The starting design was a nanobody directed at a DUF4314 domain-containing protein from Schlesneria.

Target sequence: MARKKASGGLEGKRIRVRDGVTSPEFADVSFGGWTGVVTEVTGKPPSLKLVIEWDGETLGKMPRDYVTRCESQQLFYQMACLNEADVELLG

Starting nanobody: QVQLVQSGGGLVQAGGSLRLSCAASVRTFSELTLGWYRQAPGKQRELVADIDSDGDTDYADSGKGRFTISRDNAKNTVYLQMNRLKPEDTAVYYCHALSPYDVAIFAWGQGTQVTVSS

Predicted structure:
Amino acid sequence: MARKKASGGLEGKRIRVRDGVTSPEFADVSFGGWTGVVTEVTGKPPSLKLVIEWDGETLGKMPRDYVTRCESQQLFYQMACLNEADVELLG
Amino acid sequence: QVQLVQSGGGLVQAGGSLRLSCAASVRTFSELTLGWYRQAPGKQRELVADIDSDGDTDYADSGKGRFTISRDNAKNTVYLQMNRLKPEDTAVYYCHALSPYDVAIFAWGQGTQVTVSS
């Protein structure tokens, strides 16, 4: 990964989204339990924002309605931005 | 809601240059981290370069030394200058904008094709 600055080493880490977290764009869509890899970090501790690329397991279970809604608004459903507090590290 | 409109791109011979542009429709442009990703057929979208609100830049190894990201806050525009292009640089290039304050501000441009012929 290209960025290592104020990320706290989070770029490249696998994460799982905590229960109760919803899409910032669609509050009715739950991201809880989704997994992916952090590709980019912005902000400053303790308020880091993480860009996450969803893994194949998450893409395979992703609600079709969410994908369609993303495409209709030119959002890239394969990635999302979440607060650091909304995820937990895996391994 | 942030809208990003890309321009530039196209077909170029190996060794040539292109400049990509991305204009943002947002009042807080100067606060955003802006960047470019690319996606070649059959591959995942990968970060190429980004530039934060302080003007600090970071580059993926694949374009380091050949690509330059820059921003013009007066024009709400981010640029990617790509020099000494190689066939391996062929991909759809996407700009993105990302707020350090608001997770809902993570937006993508429509994409532009860059094709580098040998």

Residues are numbered sequentially along each chain, not by an antibody scheme. All structures and binding changes were computed, and none was measured experimentally.

The nanobody lay across the target's strands, with L98, V103 and F106 of CDR3 covering a largely nonpolar patch that included target V51 and C81. Framework residues Y37, R45 and W108 rested against target F76 or M79. Binder T33 hydrogen-bonded to target T42, and binder Y37 and H96 to target E40. Substitutions below are all in the binder, and each variant was compared with the working design, the best so far.

## Variant 1: L98F

L98, in CDR3, lay against target T42 and V51. With phenylalanine there, predicted binding was weaker. The complex could not be modelled reliably, and the ring may have been too bulky.

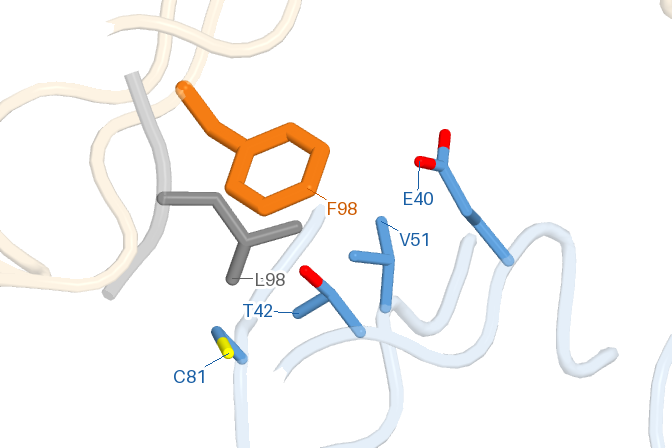
L98F beside target E40, T42, V51 and C81, with the old side chain gray, the new one orange and target residues blue. These views use one predicted model apiece and draw its polar contacts as dashes; the text counts only contacts that most of the models share.

## Variant 2: H96S/D102N

Within CDR3, H96 hydrogen-bonded to target E40, while D102 grazed target K49. The pair weakened predicted binding and left the placement uncertain. Serine may have been too short to reach E40, but neither substitution was tested alone.

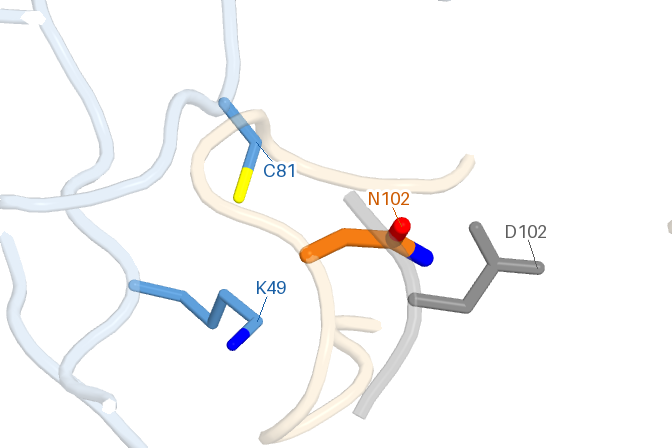
D102N, overlaid on the earlier pose, near target K49 and C81.

## Variant 3: L98E/D102E

Glutamate replaced both L98, which contacted target T42 and V51, and D102, at the edge of target K49. Predicted binding fell, and no dependable arrangement emerged. A negative charge between nonpolar V51 and acidic E40 would plausibly be costly, though D102E may have contributed.

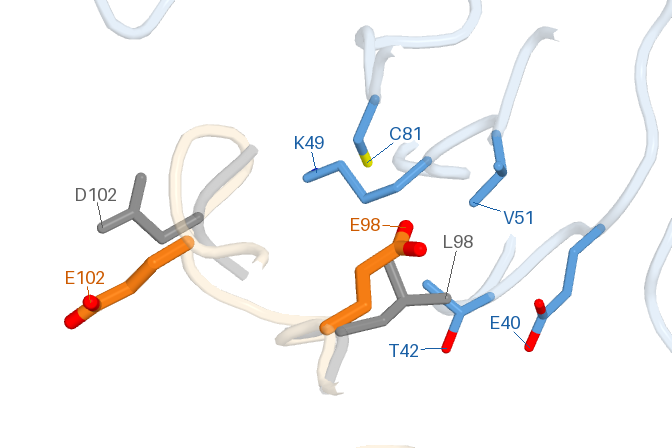
L98E/D102E, overlaid on the earlier pose, with target E40, T42, K49, V51 and C81.

## Variant 4: T33L

T33, in CDR1, formed a hydrogen bond with target T42. The leucine variant was predicted to bind more weakly. Its position was unresolved, but leucine is larger and lacks the hydroxyl, and either difference could have mattered.

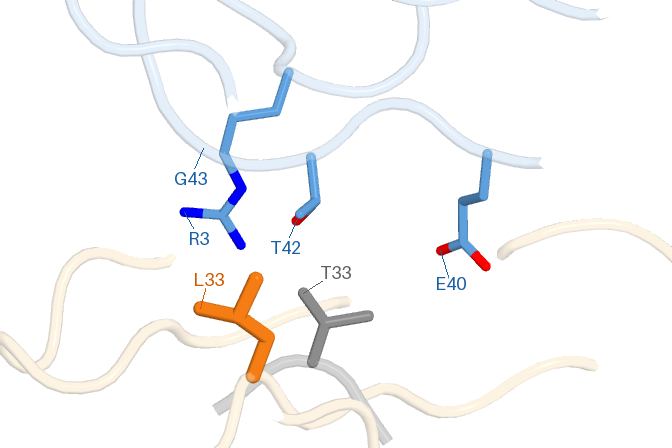
T33L near target R3, E40, T42 and G43.

## Variant 5: T33Y

Tyrosine replaced the same threonine, the partner of target T42. Predicted binding was weaker, again without a trustworthy model. Tyrosine has a hydroxyl, but on a long, rigid side chain, so the two results suggested limited room.

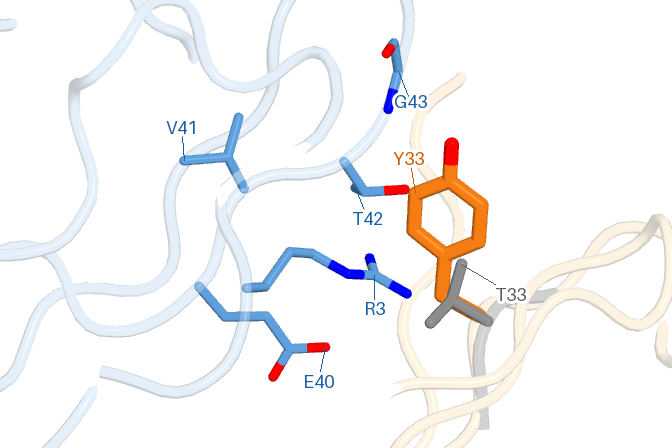
T33Y, overlaid on the earlier pose, near target R3 and E40 to G43.

## Variant 6: D52N

D52, in CDR2, had only marginal contact with target K5. Its amide counterpart gave stronger predicted binding, and D52N entered the working design. N52 had no persistent partner, although binder L47 now met target R3 and E40. Removing negative charge near an acidic part of the target may have helped indirectly.

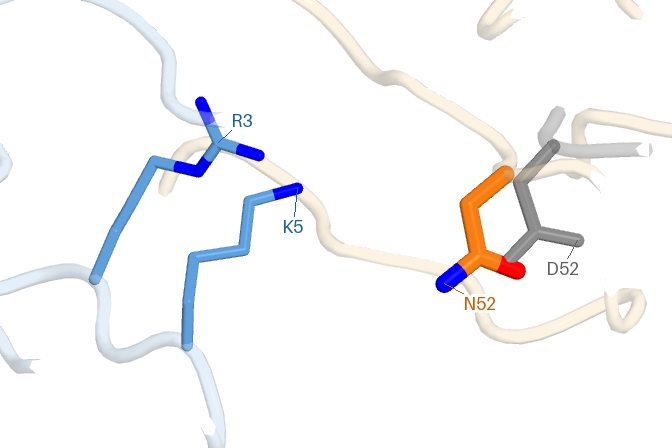
D52N with target R3 and K5.

## Variant 7: A104E

A104, in CDR3, lightly touched target P24 and E25. Glutamate made predicted binding much weaker. No reliable complex was obtained, and repulsion from E25 was a likely cause.

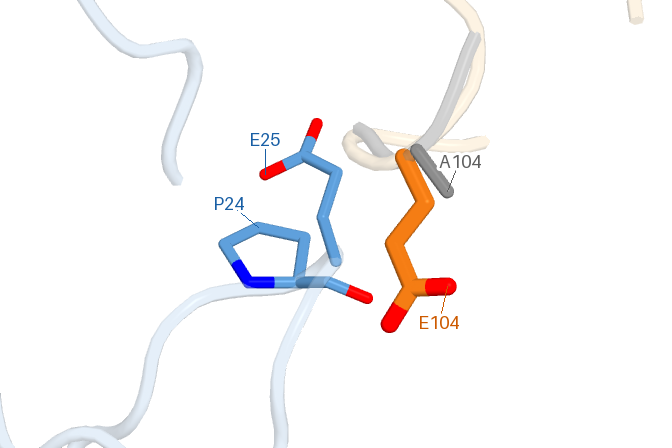
A104E, overlaid on the earlier pose, beside target P24 and E25.

## Variant 8: L98N

In the working design, L98 contacted target E40 as well as T42 and V51. Predicted binding dropped sharply with asparagine, leaving the placement in doubt. Asparagine is close to leucine in size, so the site probably needed nonpolar character as well as fit.

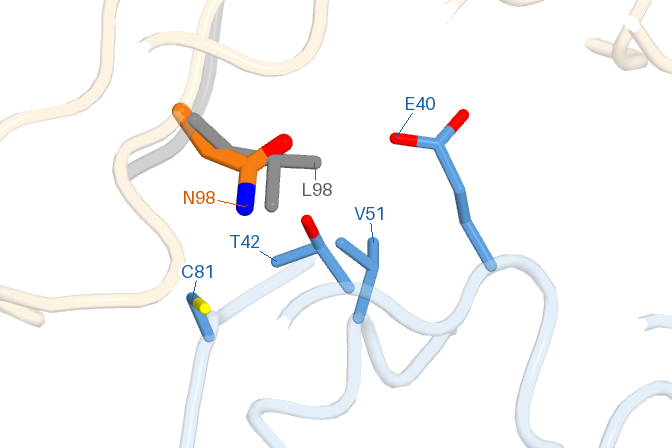
L98N, overlaid on the earlier pose, with target E40, T42, V51 and C81.

## Variant 9: F106I

F106, in CDR3, covered target V51, M79, A80 and C81. Much weaker predicted binding followed its replacement by isoleucine. The model was unreliable, but a smaller, branched side chain probably could not fill the ring's space.

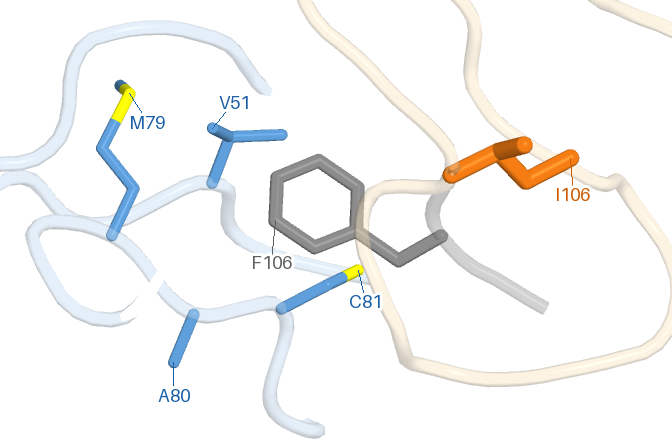
F106I against target V51, M79, A80 and C81.

## Variant 10: D50G/L98T

D50, in CDR2, formed a salt bridge with target R3 but also lay against E40 and near E11, both like-charged. L98 contacted target E40, T42 and V51. Together, the substitutions greatly weakened predicted binding, and no credible arrangement remained. Losing leucine could explain this, as in earlier variants, but glycine's share was unknown.

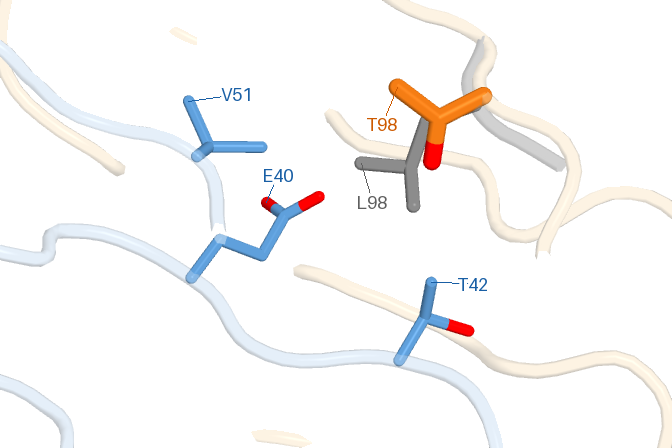
L98T, overlaid on the earlier pose, with target E40, T42 and V51.

## Variant 11: D50N/A104S

Asparagine replaced D50, which sat among target R3, E11 and E40, and serine replaced A104, which skirted target P24 and E25. Predicted binding was much stronger, and both were carried forward. N50 hydrogen-bonded to E40, while S104 remained peripheral. Binder Q44 gained contact with target E53, whereas contacts with target R3 and between L98 and E40 were lost. Turning repulsion from E40 into a hydrogen bond seemed the likeliest explanation, although the substitutions were not separated.

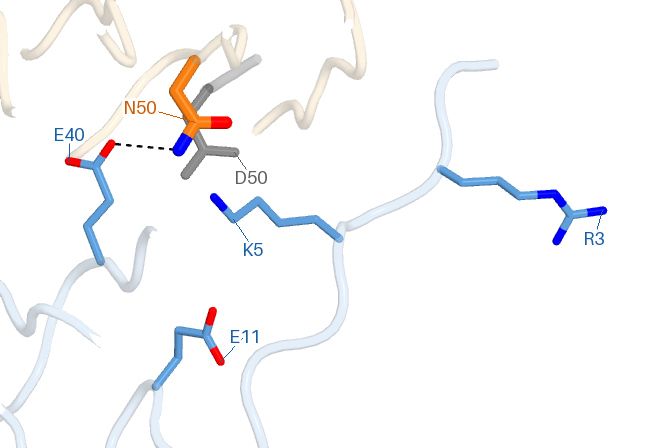
D50N with target R3, K5, E11 and E40.

## Variant 12: S104T

S104 only brushed target P24 and E25. Threonine left predicted binding essentially unchanged, and serine was kept. T104 settled against P24, so the position apparently tolerated a small neutral residue without rewarding the extra contact.

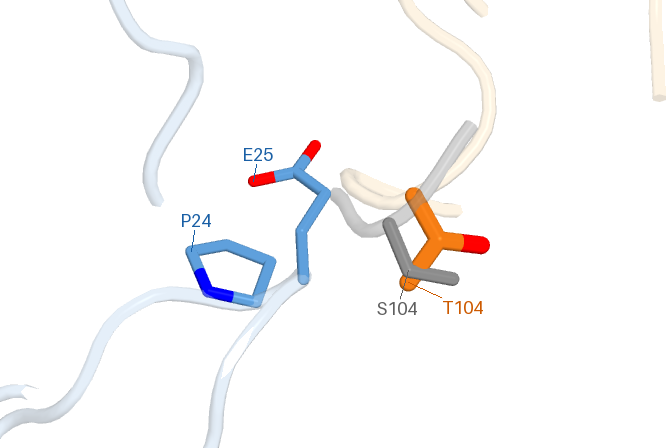
S104T beside target P24 and E25.

## Variant 13: H96R

H96 was hydrogen-bonded to target E40. Arginine strengthened predicted binding and joined the working design. R96 formed a salt bridge with E40, and L98 gained contact with target E40 and C81. The charge pairing evidently outweighed the loss of hydrogen bonds from binder T33 to target T42 and from binder Y37 to target T39 and E40.

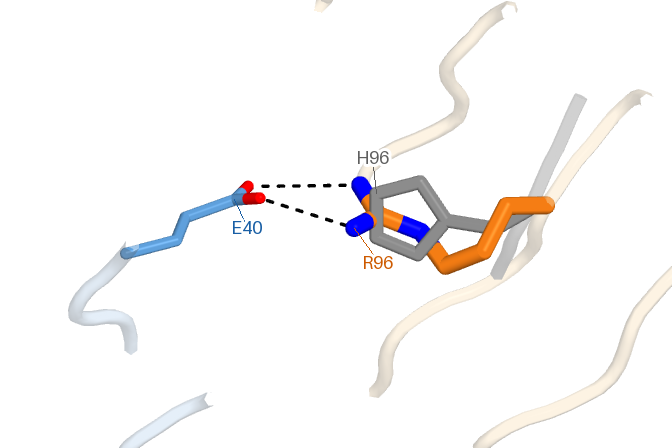
H96R with target E40.

## Variant 14: F106I

F106 still spanned target V51, M79, A80 and C81 when isoleucine was tried in the updated design. Predicted binding was far weaker. I106 retained M79, A80 and C81 but missed V51, and binder L98 and P100 both lost target T42. Although Y37 regained its bond to E40, the ring seemed necessary to seat CDR3.

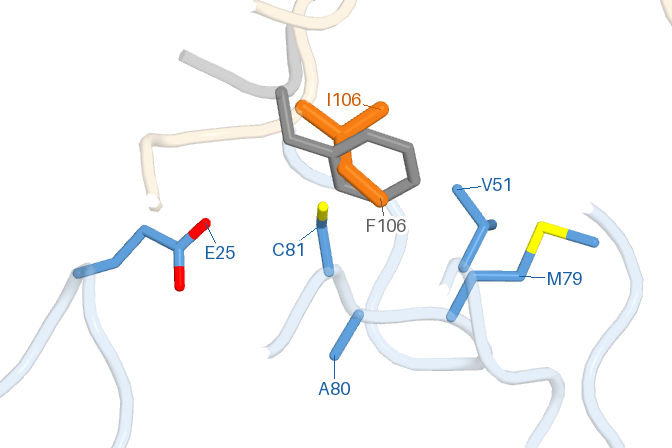
F106I with target E25, V51, M79, A80 and C81.

## Variant 15: T33Y/D102G

T33 now only grazed target E40 and T42, as D102 did target K49. The combination caused a large loss of predicted binding, with no dependable model. Crowding by tyrosine would fit the earlier results at position 33, though glycine may also have loosened CDR3.

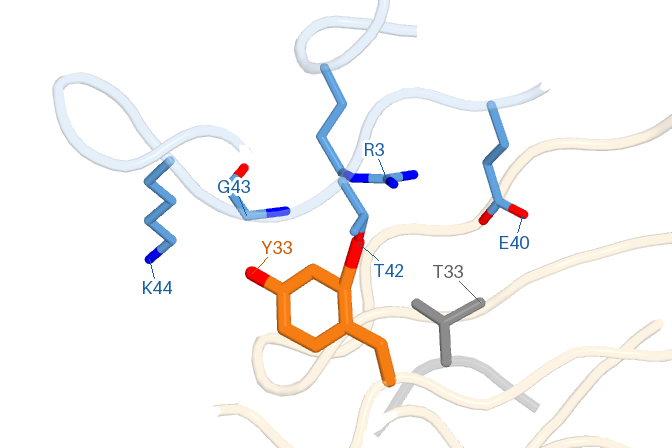
T33Y near target R3, E40, T42, G43 and K44.

## Variant 16: S99Y

S99, in CDR3, made glancing contact with target T42 and K49. With tyrosine, predicted binding became much weaker. Y99 found no lasting partner, L98 lost target E40 and V51, and P100 lost target T42. The larger residue may have displaced the loop, a cost that restored hydrogen bonds from T33 and Y37 did not offset.

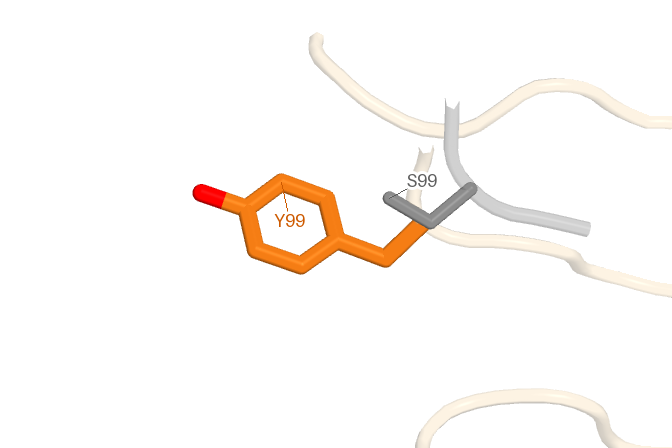
S99Y, with no target residue close enough to be drawn.

## Variant 17: Y101E

Y101, in CDR3, lay at the fringe of target K49. Predicted binding was about the same with glutamate, and tyrosine was retained. E101 stayed equally marginal, probably too loosely associated with K49 to benefit from its opposite charge.

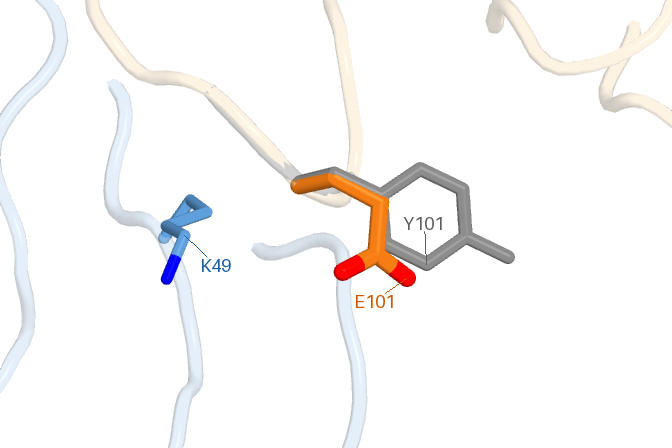
Y101E near target K49.

## Variant 18: S99Q

Glutamine replaced S99, which skimmed target T42 and K49. This markedly weakened predicted binding. Q99 hardly reached K49, and L98 lost target E40, V51 and C81. As with tyrosine, a larger residue seemed to disturb the neighboring leucine.

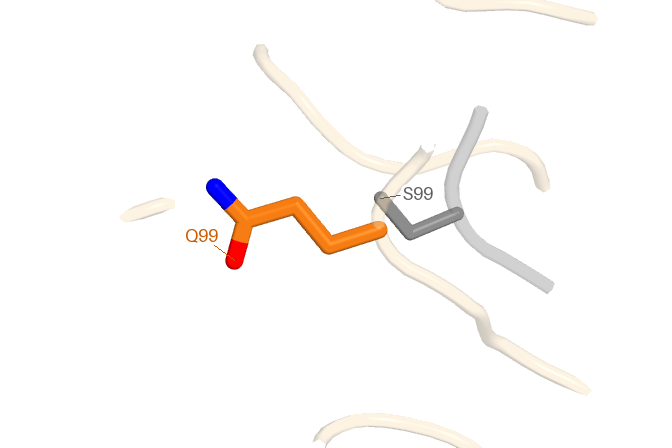
S99Q, with no target residue close enough to be drawn.

## The resulting design

The best design overall carried D50N/D52N/H96R/A104S. Its interface was modelled with confidence, and its predicted binding was much stronger than that of the starting nanobody.

Final nanobody: QVQLVQSGGGLVQAGGSLRLSCAASVRTFSELTLGWYRQAPGKQRELVANINSDGDTDYADSGKGRFTISRDNAKNTVYLQMNRLKPEDTAVYYCRALSPYDVSIFAWGQGTQVTVSS

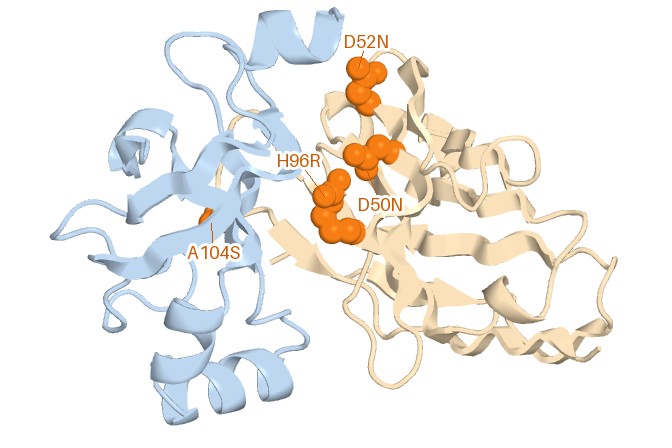
The final complex, with the target pale blue, the binder pale orange and side chains that differ from the start as orange spheres.

The predictions favored a close nonpolar fit over target V51, M79, A80 and C81, provided by leucine at binder position 98 and an aromatic ring at 106. V103 extended this surface toward target P24, L82 and N83, while Y37, R45 and W108 covered target F76 and M79, although these binder residues were never varied. Around target E40, the predictions favored a positive charge at 96 and neutral amides in place of aspartates at 50 and 52, with the evidence for 50 coming from a paired substitution.

Small residues were preferred at 33 and 99, and small neutral ones at 104, whereas 101 tolerated glutamate. The changes to avoid, by these predictions, were acidic side chains facing target E25 or E40, polar or bulkier replacements for L98, a smaller branched residue at 106, and added bulk at 33 or 99, even where the original residue scarcely met the target.